# Reading a Minibinder Interface on a LytR/AlgR Response Regulator

The target was a LytR/AlgR family response regulator transcription factor from Spirosomataceae, shown here as what may be one domain of it. The binder was a 63-residue minibinder with three helices.

Target: MKTNSSKCCSRSLSLSKAKGFVHLGGRLHENPENISLLKADINYTHIYFTDGSHKLVATTLGILEKRLPKNFFRVNRSTVVSLKNIRPSENEDQIFGEKGGAIRISRRRKEAFKMQYQKFKQA

Starting binder: EPFFFDESDPAYKFYYQLYQEFKKSGSEESYKEAMEDMKDAPPEDKEKYKALFEEILKEYRNQ

The predicted pose of the binder on its target:
Amino acid sequence: MKTNSSKCCSRSLSLSKAKGFVHLGGRLHENPENISLLKADINYTHIYFTDGSHKLVATTLGILEKRLPKNFFRVNRSTVVSLKNIRPSENEDQIFGEKGGAIRISRRRKEAFKMQYQKFKQA
Amino acid sequence: EPFFFDESDPAYKFYYQLYQEFKKSGSEESYKEAMEDMKDAPPEDKEKYKALFEEILKEYRNQ
Repeated sequence: MKTNSSKCCSRSLSLSKAKGFVHLGGRLHENPENISLLKADINYTHIYFTDGSHKLVATTLGILEKRLPKNFFRVNRSTVVSLKNIRPSENEDQIFGEKGGAIRISRRRKEAFKMQYQKFKQA
Repeated sequence: EPFFFDESDPAYKFYYQLYQEFKKSGSEESYKEAMEDMKDAPPEDKEKYKALFEEILKEYRNQ
């Protein structure tokens, strides 16, 4: 919400009120611009960052989904993507992540995905 | 006591990740960080891996 002008204490016990940073679990807070993809693993979540690194957190995907800004979209039961970091596929049932891996869009979410992706592209 | 764990289990992966991060710095601050991160874990996973994590910390402190 606010400008991201101060990042001096990335490791301190962080608050959800930090400028645009998202609480991902434990003491981890992150700029959502650095998040590419989230993948559920039972009650844990794998977070893949745009720099190619990743981290596992004890926070469920459903909880994280609610904390993420609107440019993130849940494409199926186990996967939330950053709309900024995907590429369309000729197969309407899938998209590609930044690393080229195919990501399936569940049938029930395909129409909503198309609408939200078009809105994102026009912004 | 022997611990049975499944390396594909995300709980094992999570606790091992915490151990590796703690081992990297080995400070009282990194221990507090690991304890904060464990607070979010499901209760059943905490009990299952609590003894493993405590044994690892004990071994570290004795060296």

The chemical problem was a mixed surface. On its strands the target offered an aromatic ring at Y44 and a greasy side chain at L56, with a negative charge at D41 and a positive one at K55 close by. A neighboring loop added another positive charge, R27, beside the small G26, and a second loop held the small A58 and T59. A binder therefore had to cover nonpolar surface and answer charges of both signs within one compact footprint.

In the starting model, helix 1 of the binder lay over Y44 and L56, helix 2 faced R27, and the following loop and helix 3 returned to Y44. Structures and outcomes alike were computed, not measured: each effect described below rests on how a structure-prediction model rated the interface. Whether any of these designs binds in reality is unknown.

## F14Y/D37L/A41Y

This design changed three binder positions. F14, on helix 1, packed against target Y44, L56, V57 and A58. D37, on helix 2, used its side chain to hydrogen-bond the backbone of target R27. A41, in the loop after helix 2, only brushed Y44 and A58.

In the prediction the design came out far behind the starting binder, which remained the incumbent. The model did not settle on a placement, so no new contacts could be read. One likely factor is that leucine at 37 has neither the charge nor the polarity to replace aspartate beside R27, though the three substitutions were not separated.

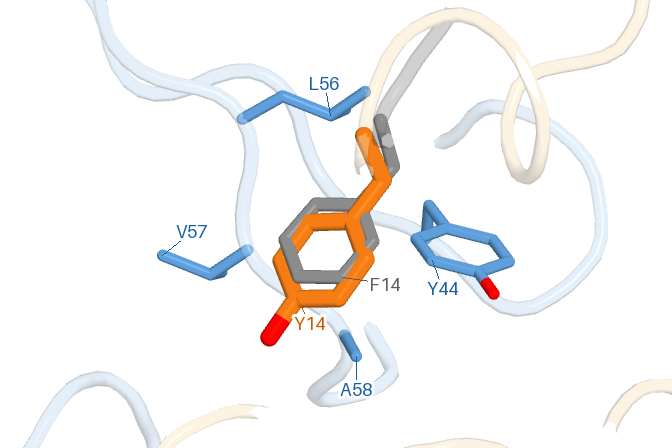
Close-up of F14Y with target Y44, L56, V57 and A58; the old side chain is gray, the new one orange and the target's residues blue. The close-ups each come from a single predicted structure, whose polar contacts are dashed; the description keeps to bonds found in a majority of the models.

## D37R/D40R/D45N

Here D37, again the partner of the R27 backbone, became arginine. So did D40, a loop residue whose side chain hydrogen-bonded the backbone of target G26 and packed against A58. D45, at helix 3, hydrogen-bonded target Y44 and lay against it; it became asparagine.

Far behind the incumbent in the prediction, this design was not carried forward. Its docking was too uncertain to interpret. Two new positive charges near target R27 would be expected to repel it, which may account for much of the loss.

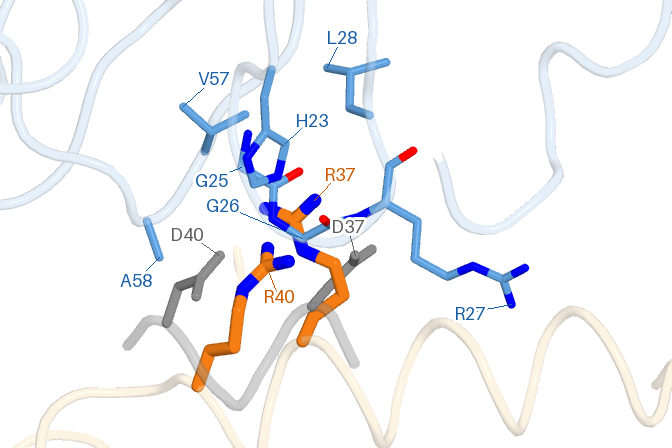
Close-up of D40R and D37R, the variant laid onto the earlier design's pose, with target H23, G25, G26, R27, L28, V57 and A58.

## E36W/D40T/D45T

E36, on helix 2, packed against target R27 and was replaced by tryptophan. D40, which bonded the G26 backbone and touched A58, became threonine, as did D45, the hydrogen-bonding partner of Y44.

The prediction again placed the design far behind, and the starting binder stayed the incumbent. No trustworthy arrangement emerged. All three substitutions removed a negative charge, a poor trade near R27 if charge matters there, but the result cannot be assigned to any one of them.

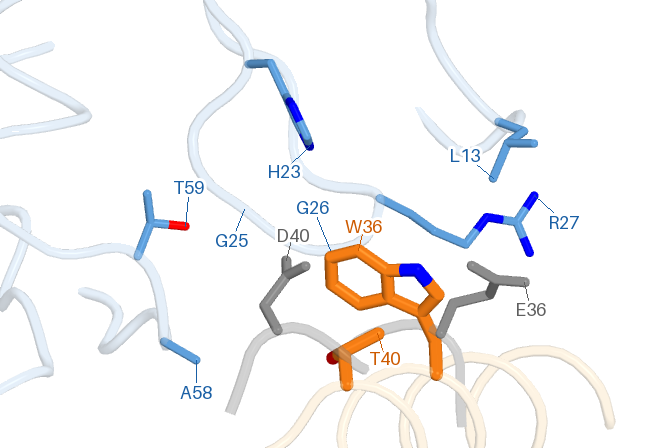
Close-up of E36W and D40T, the variant laid onto the earlier design's pose, with target L13, H23, G25, G26, R27, A58 and T59.

## Y15F/L52M

Y15, on helix 1, made only slight contact with target Y44; phenylalanine there removed its hydroxyl. L52, on helix 3, had no steady contact with the target and became methionine.

This design came out ahead in the prediction and became the incumbent. F15 still made just a light contact with Y44, and M52 still touched nothing steadily. The contacts do not explain the gain.

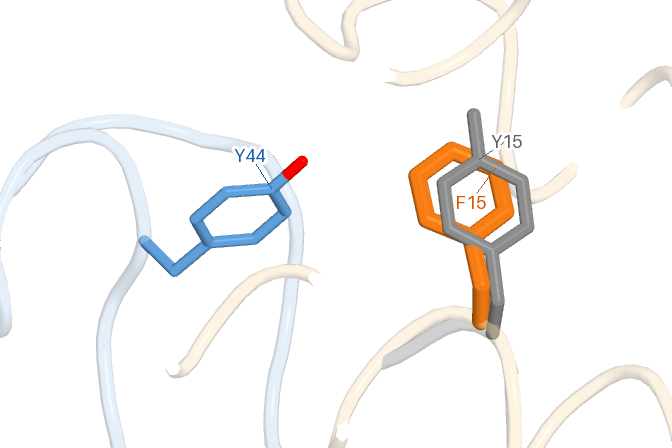
Close-up of Y15F with target Y44.

## A11P/G26P

A11, on helix 1, packed against target Y44. The binder's own G26, in the loop between helices 1 and 2, had no steady target contact. Both became proline.

Compared with the Y15F/L52M incumbent, the design was behind in the prediction and was dropped. P11 still packed against Y44, and P26 remained clear of the target. Nothing in the contacts accounts for the loss.

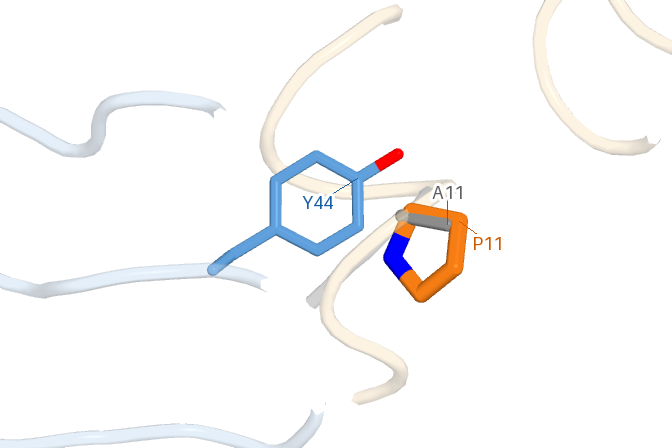
Close-up of A11P, the old binder laid onto the new pose, with target Y44.

## A11V/F15V

Both substitutions fell on helix 1, near target Y44. A11 packed against that ring, while F15 touched it lightly; each became valine.

The prediction put this design behind, leaving the incumbent in place. V11 kept its packing on Y44, but V15 lost its light contact. Elsewhere, K13 gained a salt bridge with target D41, and Q17 packed on K55 and L56. Exchanging an aromatic ring for a smaller side chain at 15 may have cost more than those contacts returned, although A11V changed at the same time.

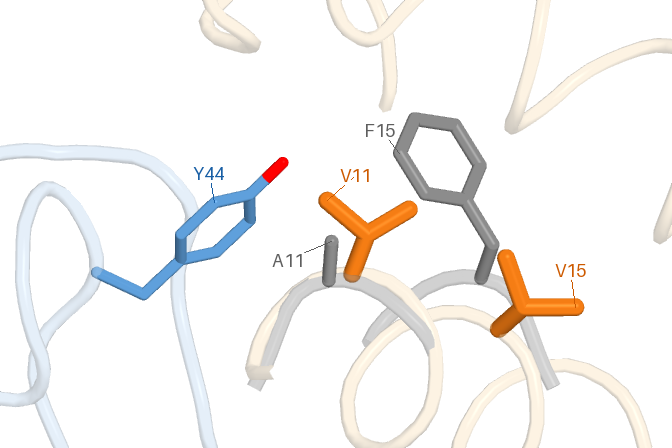
Close-up of A11V and F15V with target Y44.

## A11P/F14L/Y49L

A11 packed against target Y44, and F14 covered Y44, L56, V57 and A58. Y49, on helix 3, had no steady target contact. The design placed proline at 11 and leucine at 14 and 49.

It finished ahead in the prediction and replaced the incumbent. P11 still packed on Y44, while L14 kept Y44 and L56 but not V57 or A58. K13 now formed a salt bridge with D41, and Q17 packed on K55 and L56; P42 gave up its packing on N43. The new charge pairing may have helped offset the smaller footprint of L14, but no single substitution can claim the gain.

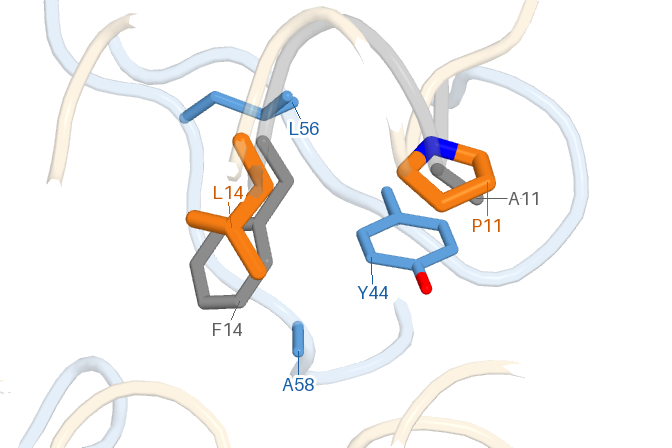
Close-up of F14L and A11P, the old binder laid onto the new pose, with target Y44, L56 and A58.

## P10G/P11A/D45E

P10 packed on target D41, I42 and Y44, and its neighbor P11 packed on Y44. D45 hydrogen-bonded Y44. They became glycine, alanine and glutamate.

Against the new incumbent, the design fell far behind in the prediction and was set aside. G10 now made only faint contact with D41, Y44 and L56, and A11 merely skimmed Y44. E45 kept the hydrogen bond and added packing on Y44, while P42 regained N43. Loss of nonpolar bulk at 10 and 11 is the likelier cause, though the effects were not isolated.

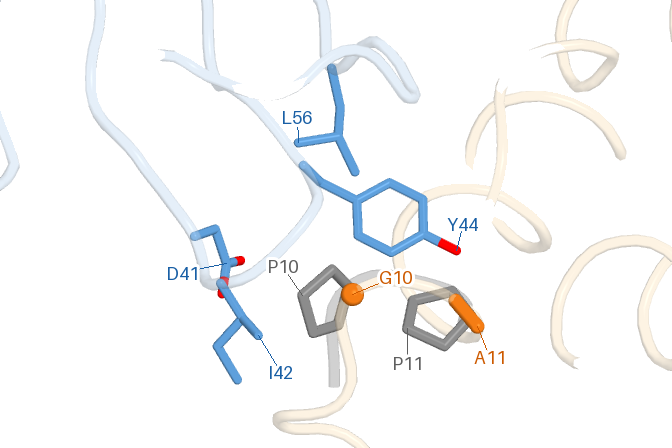
Close-up of P10G and P11A with target D41, I42, Y44 and L56.

## F3P/E47R/L57Y

None of these binder residues had a steady target contact: F3 sat in the N-terminal loop, E47 and L57 on helix 3. They became proline, arginine and tyrosine.

The prediction rated the design level with the incumbent, which was retained. All three new residues also stayed off the target, which fits the lack of any clear change.

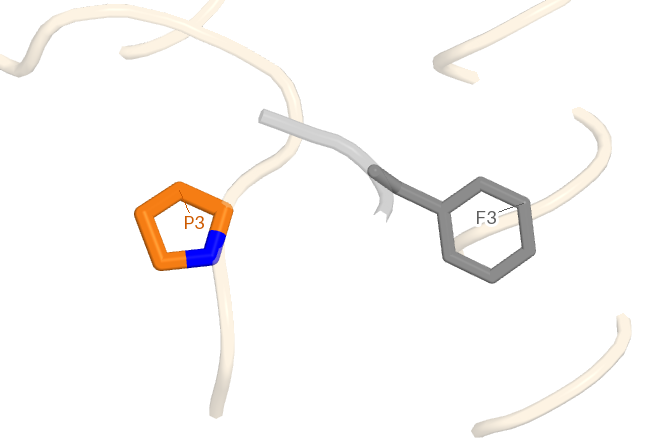
Close-up of F3P, the old binder laid onto the new pose, with no target residue close enough to be drawn.

## S8G/E55A

S8, in the N-terminal loop, and E55, on helix 3, both lacked steady target contacts. Glycine replaced the first and alanine the second.

Far behind was the predicted result, and the incumbent stood. Neither new residue reached the target, but D37 lost its salt bridge with R27. That missing charge pairing may be part of the loss; the contacts do not show how either substitution caused it.

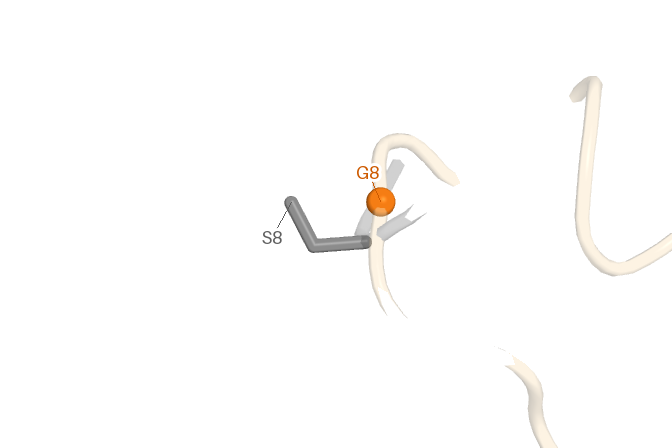
Close-up of S8G with no target residue close enough to be drawn.

## P10E/K13N/D37G

P10 packed on target D41, I42 and Y44, while K13 paired its positive charge with D41. D37 hydrogen-bonded the R27 backbone, packed on that residue and formed a salt bridge with it. The replacements were glutamate, asparagine and glycine.

The design trailed the incumbent by a wide margin in the prediction and was not kept. Its position on the target could not be assigned with confidence. Near D41, a negative charge was added and a positive one removed, a combination likely to be unfavorable.

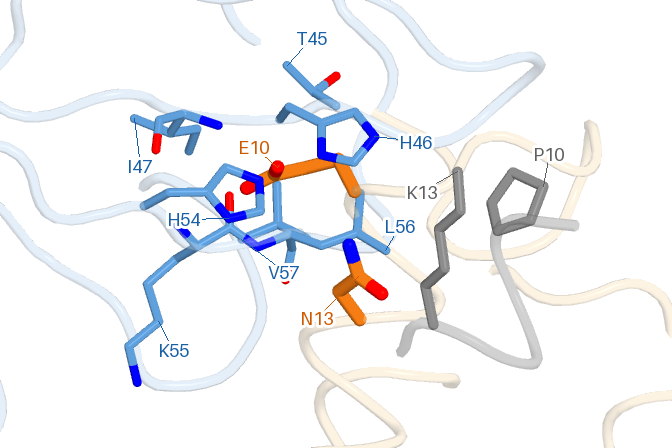
Close-up of P10E and K13N, the variant laid onto the earlier design's pose, with target T45, H46, I47, H54, K55, L56 and V57.

## Q17L/E33T/D45N

Q17, on helix 1, packed on target K55 and L56 and used its side chain to hydrogen-bond the L56 backbone. E33, on helix 2, packed on R27 and formed a salt bridge with it. D45 hydrogen-bonded Y44. Leucine, threonine and asparagine took their places.

In the prediction this came out far behind, so the incumbent was unchanged. The new side chains had no dependable pose to inspect. Leucine cannot make the hydrogen bond that Q17 supplied, one plausible contributor among three.

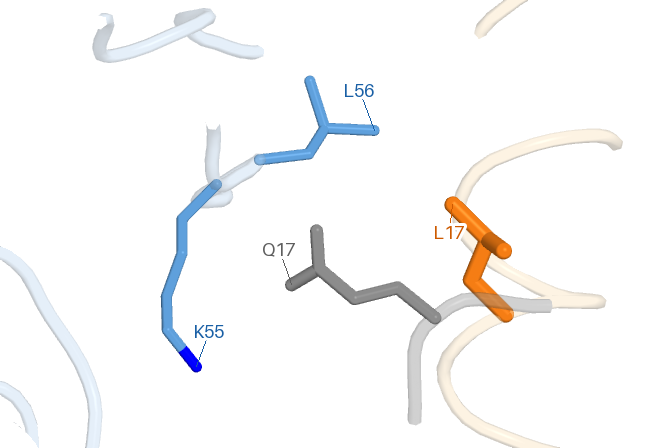
Close-up of Q17L with target K55 and L56.

## D37W/A41W

D37 bonded and packed against target R27, with a salt bridge as well; A41 packed on Y44. Both became tryptophan.

Once more the design was predicted to be far behind and the incumbent held. The model offered no reliable placement. Tryptophan removes the negative charge at 37 and is much larger than alanine at 41, so either change could have been disruptive.

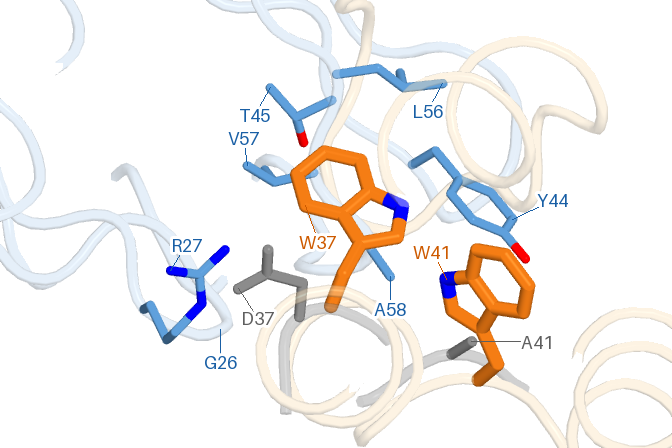
Close-up of D37W and A41W, the variant laid onto the earlier design's pose, with target G26, R27, Y44, T45, L56, V57 and A58.

## P10T/E36N/D37N

P10 covered target D41, I42 and Y44. E36 packed on R27, and D37 held the same residue through a hydrogen bond to its backbone, packing and a salt bridge. Threonine replaced the proline, and asparagine both acids.

The incumbent survived, with this design far behind in the prediction. Where the binder sat was left unresolved. Asparagine is polar but uncharged, so the loss of two negative charges facing R27 is a reasonable suspect.

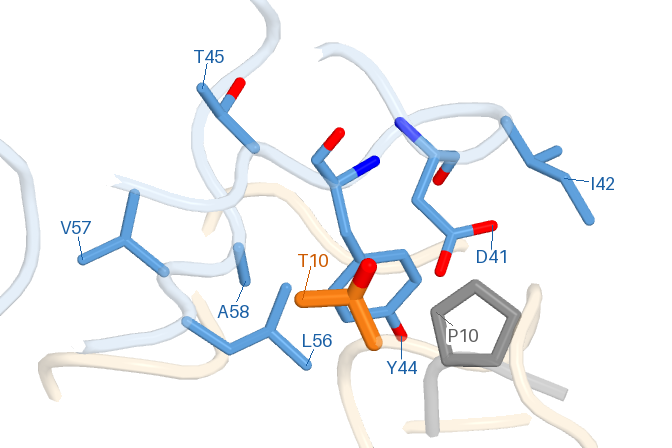
Close-up of P10T, the variant laid onto the earlier design's pose, with target D41, I42, Y44, T45, L56, V57 and A58.

## L14A/D37E

L14 packed on target Y44 and L56, and D37 engaged R27 through its side chain and charge. Alanine replaced L14; glutamate, which keeps the charge but is longer, replaced D37.

A large predicted deficit kept this design from advancing. No interface could be modelled with assurance. Alanine offers less nonpolar surface to Y44 and L56, which may have weakened the center of the interface, but D37E could also have contributed.

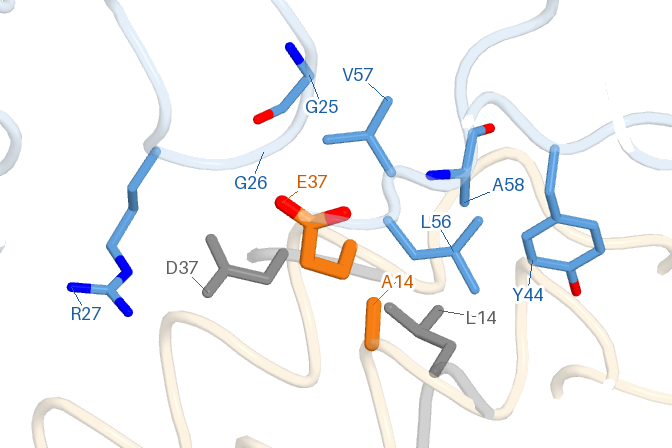
Close-up of D37E and L14A, the variant laid onto the earlier design's pose, with target G25, G26, R27, Y44, L56, V57 and A58.

## K13R/E33R

K13 formed a salt bridge with target D41; E33 packed on R27 and paired with its charge. Both became arginine.

The design landed far behind in the prediction, and the incumbent stayed. Its contacts remained undefined. K13R preserves a positive charge, whereas E33R sets like charges against each other at R27, making the latter the more obvious liability, though not a proven one.

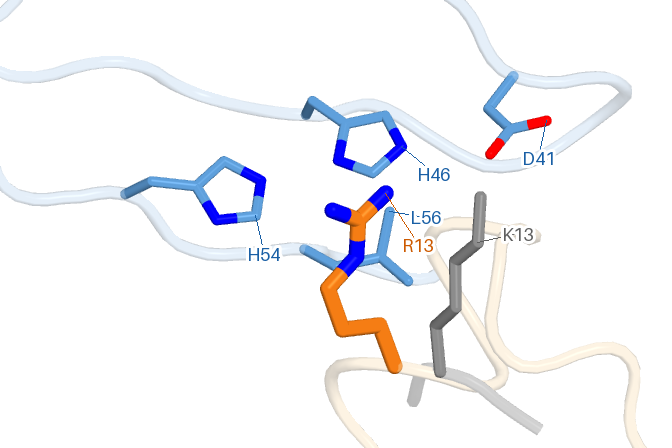
Close-up of K13R, the variant laid onto the earlier design's pose, with target D41, H46, H54 and L56.

## D37H/D40I

D37 again supplied the hydrogen bond, packing and salt bridge at target R27. D40, by this stage, had only marginal contact with A58 and T59. Histidine and isoleucine replaced them.

Predicted far behind the incumbent, the design went no further. The modelled complex was too unsure to yield contacts. Histidine does not carry the negative charge that paired with R27, a likely cost, with D40I an unresolved second influence.

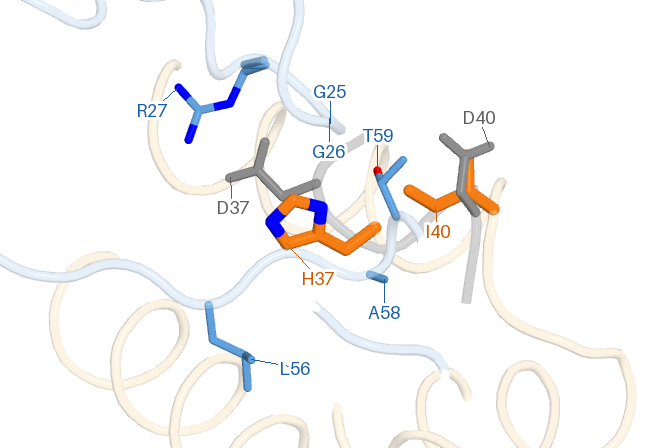
Close-up of D37H and D40I, the variant laid onto the earlier design's pose, with target G25, G26, R27, L56, A58 and T59.

## E54D/E55A

E54 and E55, neighbors on helix 3, had no steady contact with the target. The first became aspartate, a shorter acid, and the second alanine.

This design moved ahead in the prediction and became the incumbent. D54 and A55 still made no steady contact, and E33 lost its salt bridge with R27. The contacts therefore give no reason for the improvement.

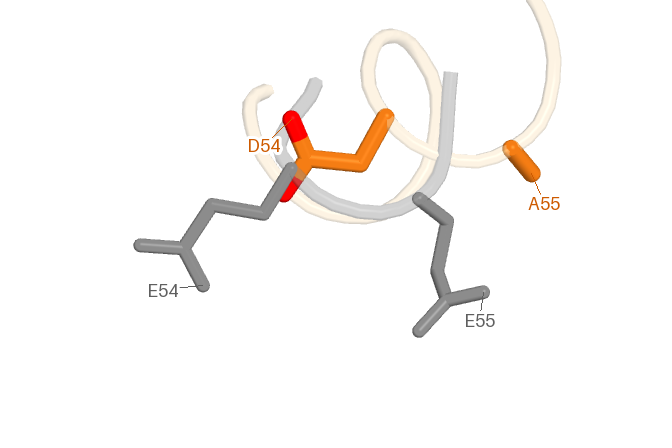
Close-up of E54D and E55A with no target residue close enough to be drawn.

## D37E/P42A/D45S

D37 hydrogen-bonded, packed on and paired with target R27. P42, in the loop before helix 3, packed on Y44, and D45 hydrogen-bonded Y44. Glutamate, alanine and serine replaced them.

The prediction placed the design far behind, and the incumbent was kept. No firm binding arrangement was available to compare. Alanine's smaller nonpolar surface at 42 may have reduced cover over Y44, but the other two changes cannot be excluded.

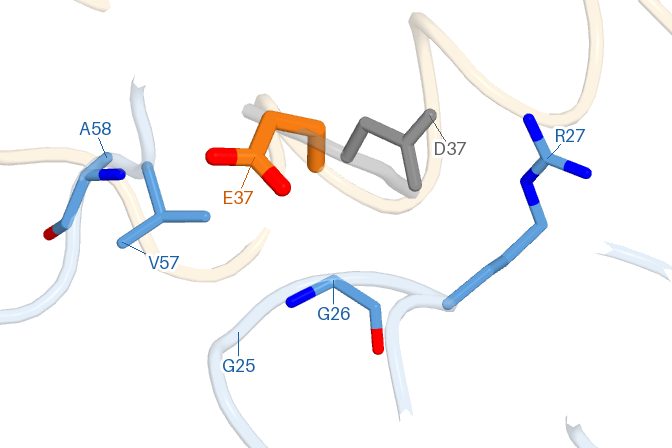
Close-up of D37E, the variant laid onto the earlier design's pose, with target G25, G26, R27, V57 and A58.

## The final design

The overall best was the E54D/E55A design, which also carried Y15F/L52M and A11P/F14L/Y49L. It was predicted to be far better than the starting binder, with a confidently modelled interface.

Final binder: EPFFFDESDPPYKLFYQLYQEFKKSGSEESYKEAMEDMKDAPPEDKEKLKAMFDAILKEYRNQ

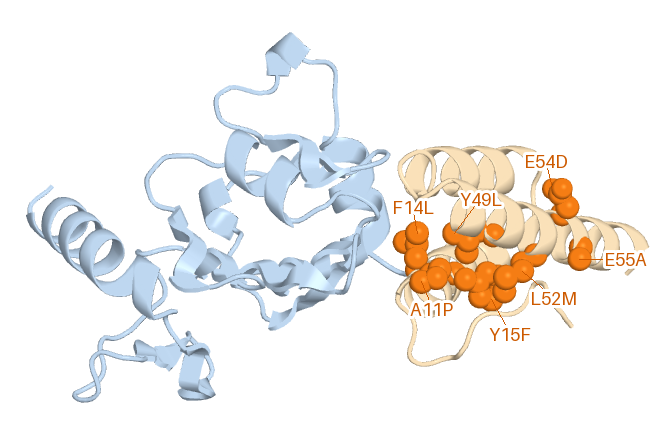
The whole final complex, with the target pale blue, the binder pale orange and the side chains that differ from the start shown as orange spheres.

## What this target wants from a binder

The predictions favor a compact nonpolar patch from helix 1 over target Y44 and L56. In the final model P10, P11 and L14 supply it, with P42 adding cover from the loop. Glycine, glutamate and threonine at 10 all appeared in designs that fell far behind. At 14, leucine arrived in a group that gained, while tyrosine and alanine appeared in groups that lost heavily. Proline at 11 belonged to one losing pair and one winning group, so its value depends on context or companions.

Around that patch, charge and polarity appear to matter. K13 suits target D41; asparagine and even arginine there belonged to poor designs, though neither was tested alone. Q17 combines packing on K55 and L56 with a hydrogen bond to the L56 backbone, and its one replacement, leucine, also came in a losing group.

Facing R27, the predictions favor acids on helix 2: E33, E36 and especially D37. Every design that replaced D37 did poorly, including both with glutamate, but each carried other substitutions. Positive charge here is best avoided. D45 merits similar caution: its hydrogen bond to Y44 survived in the glutamate variant, yet every design altering it lost ground. Large aromatics at 41 also look risky, without having been isolated.

Finally, residues away from the target are not automatically neutral. E54D/E55A gained and S8G/E55A lost heavily, with no direct contact at any of those positions. Such substitutions need testing in combination, because the contacts alone do not foretell their effect.